Side-chain recognition in a minibinder designed against a phasin

The target was a phasin family protein from Halomonas caseinilytica.

Target sequence: MQDKMIDAFNEQAREFFTPMRKLNALMLDNMERVTQYQLEAMKRYSQMGTSRLRDASDVSDAESMRDFGTRQVEMMTELSNLMLEDARAMSEMSLRFKSELERLYGESGQTPEAMSEEAGTSGDAGPAKATSQASRKRS

Starting binder sequence: PMEFAKAHVRSDIIIAIGLATRFSKKKKKAGGAKKKELEEIIESLKKIIKTNREFLEELDKAEN

In silico complex, binder last:
Amino acid sequence: MQDKMIDAFNEQAREFFTPMRKLNALMLDNMERVTQYQLEAMKRYSQMGTSRLRDASDVSDAESMRDFGTRQVEMMTELSNLMLEDARAMSEMSLRFKSELERLYGESGQTPEAMSEEAGTSGDAGPAKATSQASRKRS
Amino acid sequence: PMEFAKAHVRSDIIIAIGLATRFSKKKKKAGGAKKKELEEIIESLKKIIKTNREFLEELDKAEN
């Protein structure tokens, strides 16, 4: 009798905590992915800066100044392209995160109550949000 | 990533100003054709500085 009650409690606890653990894992995975991208972007833009310092050290006459100016144009083009790629990558990560949240809700049957009952995070129909306000909200 | 791009543009402005200052000092010691060459280099650097400042303003407007 007592063993059946303990088993029922453990089963109910597992059913409650499993969706919350999946949400936490998903939110942490998204944050790690975004953070890695930001660090790699910072590295790229920093390397562009040190490359320009090296270019500057080579300027000594009109010909090398002309080369510096040509590389300036090339750099501005590359910068503009990188900024577009970064915007696309950030958008894709946001859409992937939203899609993963929607799959989690569909699988668990726990729409916002387990995840965003306590107010949404930004960007979608109450996603990302999701754990309760009372406790485990991460964003 | 926008902030890193803006930081790069600001750094490039500082580099160009440093070059212009260095060449202005060299111009004081130069004469003839070399002085004219240095004046052209300095003017090109001023154009680069202006272009980068305008680009930075456009990036600031894109955030609003």

All structures and binding effects described here were computed, and experiments would be needed to confirm them.

The first round made L45Y in the binder's second helix, where leucine had touched target M65. The takeaway for L45Y was that predicted binding deteriorated, and it was dropped. Tyrosine reached target F68 and G69 and hydrogen-bonded to the backbone of M65 and G69, but binder F4 and L19 lost contacts. The larger ring may have shifted how the binder sat.

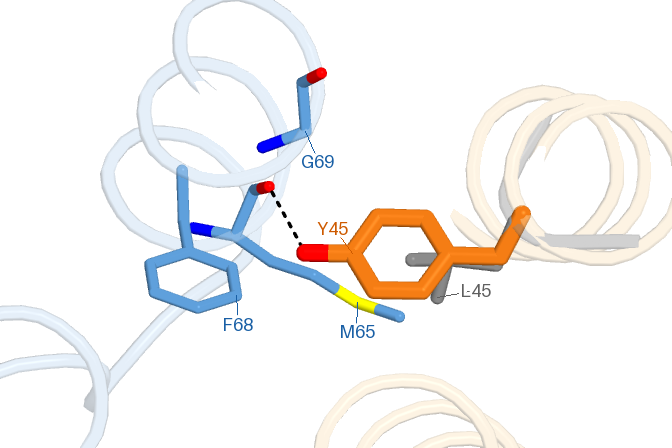
L45Y with the old binder laid onto the new pose, showing the old side chain in gray, the new in orange, and target M65, F68 and G69 in blue. Only one of the repeated predictions is pictured each time, with dashes for its possible hydrogen bonds; the text goes by what most predictions agree on, which may be fewer bonds.

Round two paired F4M in the first helix with E37K in the second. Phenylalanine had lain against target Q38, A41, M42 and Y45, while glutamate had met D61 and hydrogen-bonded to the A62 backbone. Grafting both onto the parent sequence greatly loosened its predicted grip, and they were discarded. No reliable complex emerged, leaving the cause unresolved.

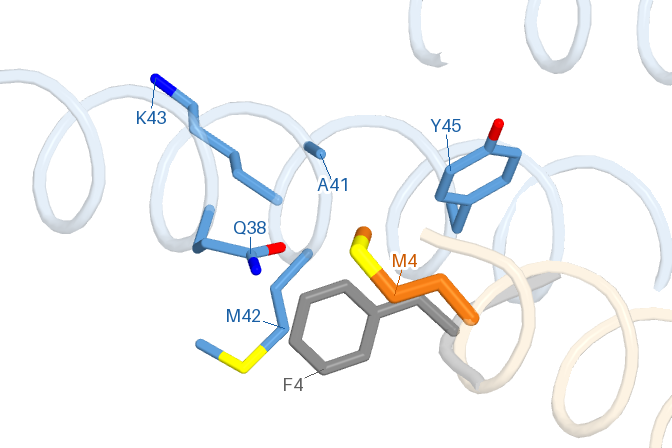
F4M laid onto the earlier design's pose, beside target Q38, A41, M42 and Y45.

Round three combined P1A and L45Q. The binder's N-terminal proline had touched target Y37, Q38, A41 and D86, and the leucine M65. Introducing the pair brought a steep decline in predicted binding, so neither was kept. The binder could not be placed with confidence, and neither mutation could be blamed alone.

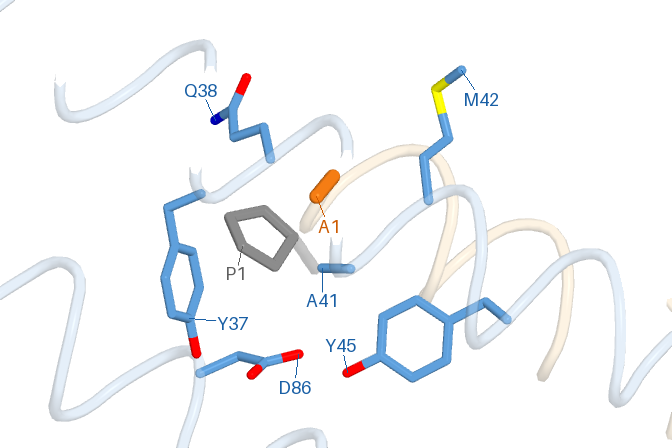
P1A near target Y37, Q38, A41 and D86.

Round four made M2Y in the first helix, where methionine had rested on target M83. This variant was predicted to bind about as well as the parent sequence, which was retained. Tyrosine also rested on M83, apparently offering a comparable nonpolar surface.

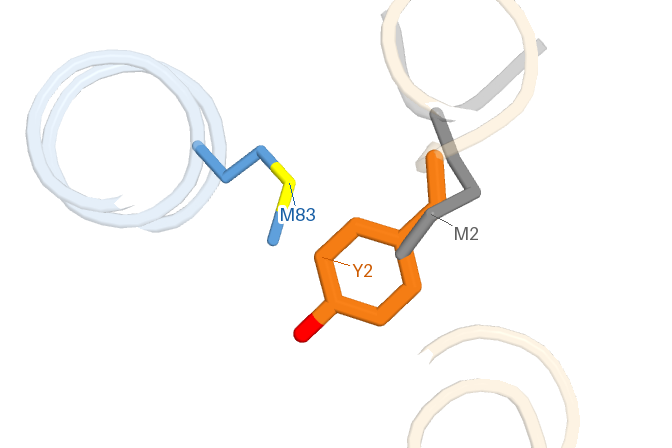
M2Y beside target M83.

Round five made I48E in the second helix, where isoleucine had touched target F68 and Q72. Against the parent sequence, predicted binding was essentially unchanged, and the mutation was left out. Glutamate kept those neighbors and formed a salt bridge with target R52. The cost of taking a charge out of water may have offset that gain.

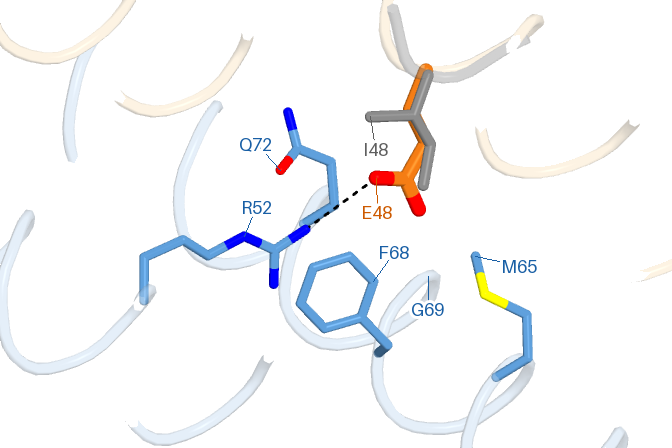
I48E among target R52, F68 and Q72.

Round six made S44M, replacing a second-helix serine that had touched target M65. Here the takeaway was that predicted binding improved, and S44M entered the parent sequence. Methionine reached target R66 as well as M65. Its long, flexible side chain probably covered nonpolar surface that serine could not.

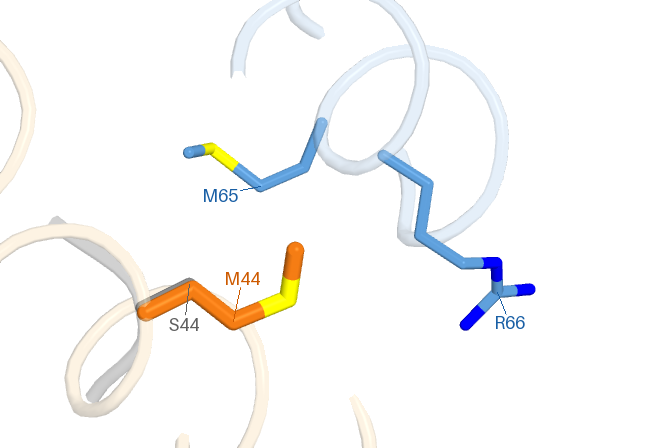
S44M beside target M65 and R66.

Round seven combined D12V and N52W, one on each helix. Aspartate had formed a salt bridge with target R52, and both old residues had hydrogen-bonded to target Q72. Adding the pair greatly weakened the modelled grip, and it was rejected. Valine touched target R52 and M75, and tryptophan M75, M76 and L79. This packing probably failed to repay the lost polar bonds.

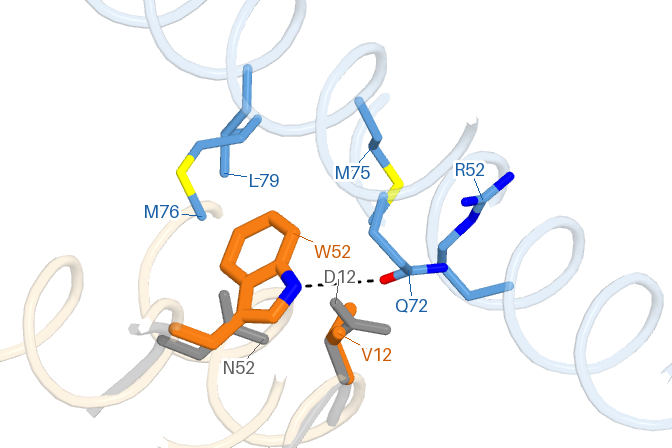
D12V and N52W with target R52, Q72, M75, M76 and L79.

Round eight paired F4I with M44L. Phenylalanine had contacted target A41, M42 and Y45, and methionine M65 and R66. Introducing them produced a sharp fall in predicted binding, and both were dropped. The bound arrangement was too uncertain to explain why.

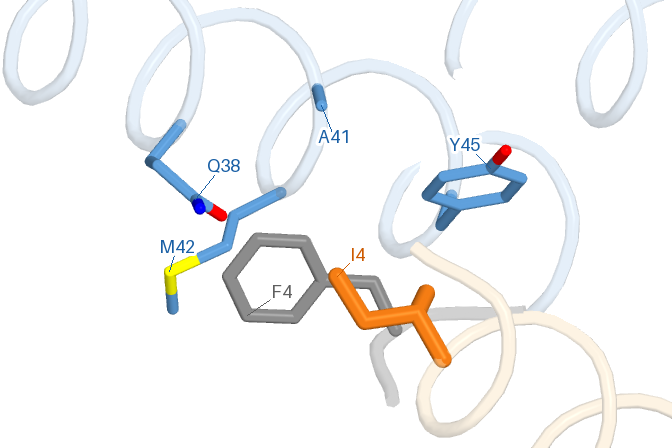
F4I near target Q38, A41, M42 and Y45.

Round nine made H8V in the first helix, where histidine had lain against target M48 and L79. For this variant, the interface was predicted to bind far better, and H8V joined S44M in the parent sequence. Valine met target Y45 and L79, while binder D12 settled against target R52 and M75 and gave up its hydrogen bond to Q72. A compact hydrophobic group probably suited this nonpolar patch better than a polar ring.

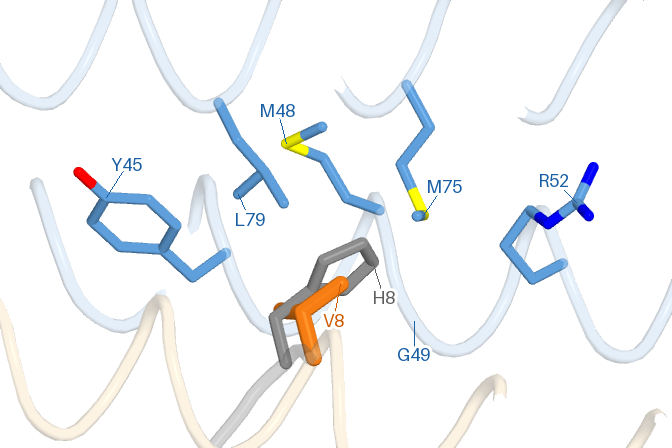
H8V among target Y45, M48, M75 and L79.

Round ten made L19M in the first helix, where leucine had touched target A56, V59 and F68. Compared with the parent sequence, the binder's expected affinity was about the same, and leucine stayed. Methionine, similar in size and hydrophobicity, kept those partners, although binder E40 and M44 lost their hold on target R66.

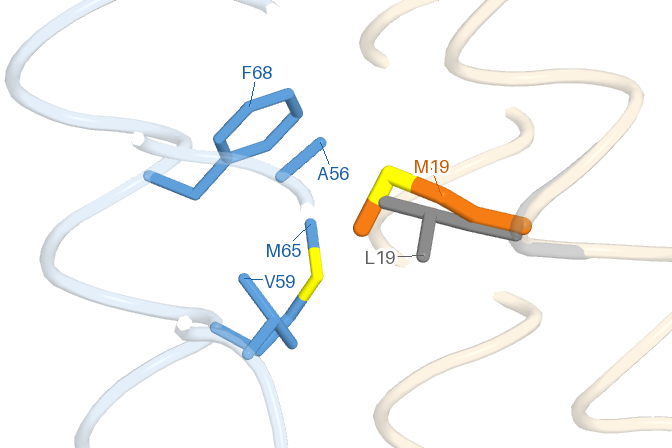
L19M with target A56, V59, M65 and F68.

Round eleven combined F4H and I41M. Phenylalanine had met target A41, M42 and Y45, and the second-helix isoleucine D61, A62 and M65. The upshot was that predicted binding held steady, and neither was adopted. Histidine retained target M42 and Y45, and methionine kept isoleucine's partners, which probably preserved enough of the packing.

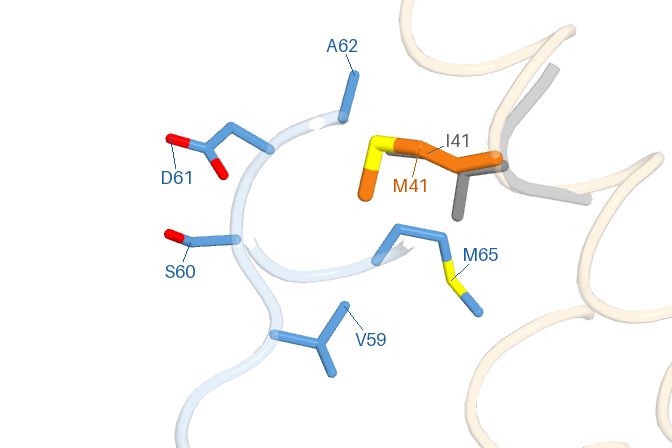
I41M beside target D61, A62 and M65.

Round twelve paired F4Y, at that same target patch, with F55I, where a second-helix ring had covered target M76 and L79. Grafting these onto the parent sequence loosened its computed grip, so they were set aside. Tyrosine kept the old contacts, but isoleucine lost L79, and binder I48 and T51 lost interactions with target Q72 and M76, respectively. This suggested poorer seating of the second helix, although neither mutation was tested alone.

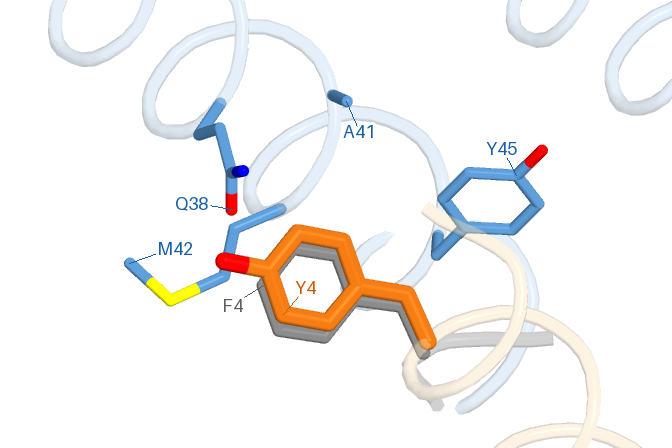
F4Y with target Q38, A41, M42 and Y45.

Round thirteen combined A5P and L45A. The first-helix alanine had touched target Y45 and M83, and the leucine M65 and F68. Introducing both improved predicted binding, and both were carried forward. Proline kept alanine's partners, while the new A45 only grazed M65. Binder L19, M44 and I48 gained contacts with target M65, A62 and G69, respectively. Less bulk may have allowed a closer approach, and proline is often tolerated near a helix's start, but the credit belonged to the pair.

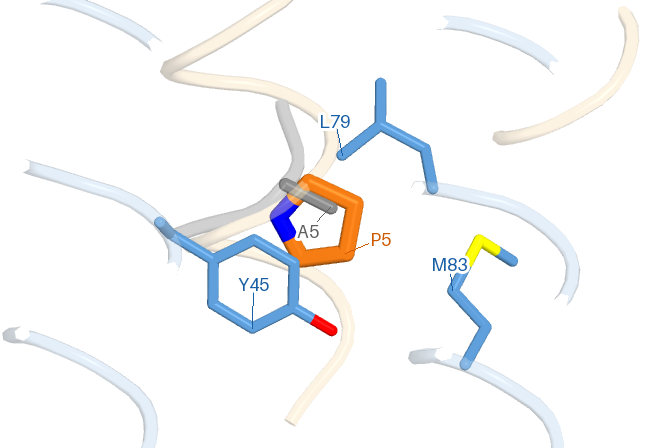
A5P near target Y45, L79 and M83.

Round fourteen made F4V alone, removing the ring from target A41, M42 and Y45. For this variant, the modelled interface bound much as before, and phenylalanine was retained. Valine touched only Y45, suggesting that the ring's wider reach contributed little in this parent sequence.

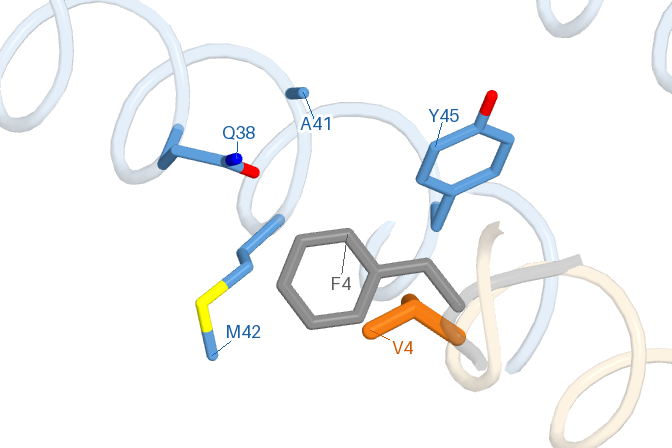
F4V beside target Q38, A41, M42 and Y45.

Round fifteen paired V8T with E40L. Valine had contacted target Y45, M75 and L79, and the second-helix glutamate had formed a salt bridge with target R66. Against the parent sequence, the pair left predicted affinity roughly level and was not kept. Threonine touched L79 and hydrogen-bonded to the Y45 backbone, perhaps compensating for its polarity. Leucine merely brushed target A62 and R66, so the salt bridge appeared dispensable.

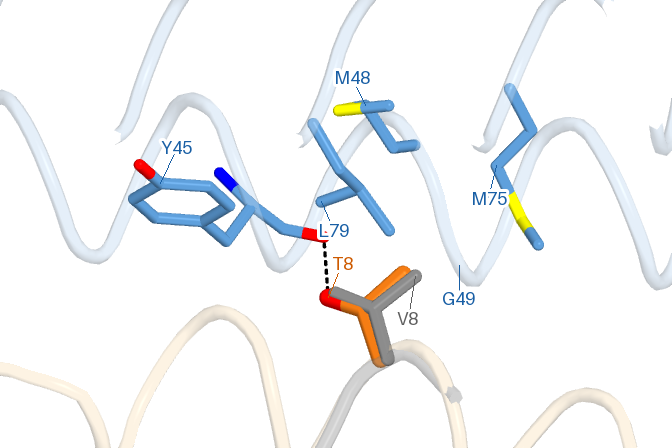
V8T among target Y45, M75 and L79.

Round sixteen combined L19W and R22K in the first helix. Leucine had nestled among target A56, V59, M65 and F68, whereas arginine had only skimmed A56 and V59. The result was that predicted binding deteriorated severely, and both were rejected. Tryptophan kept leucine's neighbors and lysine made no lasting contact, while binder I15 and F23 lost touch with target R52 and V59, respectively. The bulky indole may have wedged the surfaces apart, though its effect was not isolated.

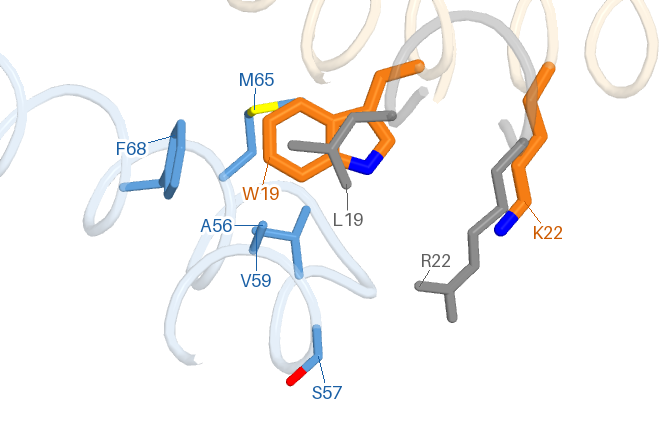
L19W and R22K with target A56, V59, M65 and F68.

Round seventeen made I41L, where isoleucine had touched target D61, A62 and M65. Placing it in the parent sequence left the predicted grip about unchanged, and isoleucine stayed. Leucine kept D61 and M65 but lost A62, and binder E37 lost its target contacts, suggesting that the lost interactions mattered little.

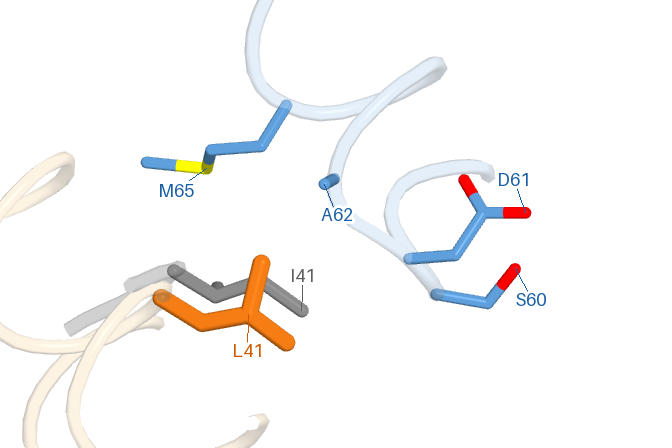
I41L beside target S60, D61, A62 and M65.

The best design overall carried A5P, H8V, S44M and L45A, and was predicted to bind far better than the starting binder, with a confidently modelled interface.

Final binder sequence: PMEFPKAVVRSDIIIAIGLATRFSKKKKKAGGAKKKELEEIIEMAKKIIKTNREFLEELDKAEN

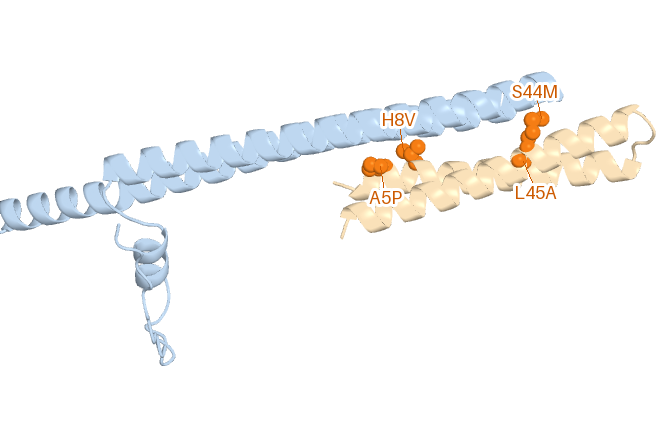
The final complex, with the target in pale blue, the binder in pale orange, and side chains that differ from the start as orange spheres.

The predictions favored a largely hydrophobic binder face with carefully sized side chains. The clearest preferences were compact valine at binder position 8, against target Y45, M75 and L79, and long methionine at 44, across target M65 and R66. Proline at 5 and alanine at 45 were favored together. Leucine or methionine suited position 19, near target V59 and F68. The best model also retained binder F55 against target M76 and L79, the salt bridge from binder D12 to target R52, and the hydrogen bond from binder N52 to target Q72. Binder positions 2, 4, 40, 41 and 48 accepted some substitutions without gain.

The predictions disfavored tyrosine at binder position 45. On the less certain evidence of paired mutations, they also argued against glutamine at 45, tryptophan at 19, isoleucine at 55, and replacing both D12 and N52 with hydrophobic residues.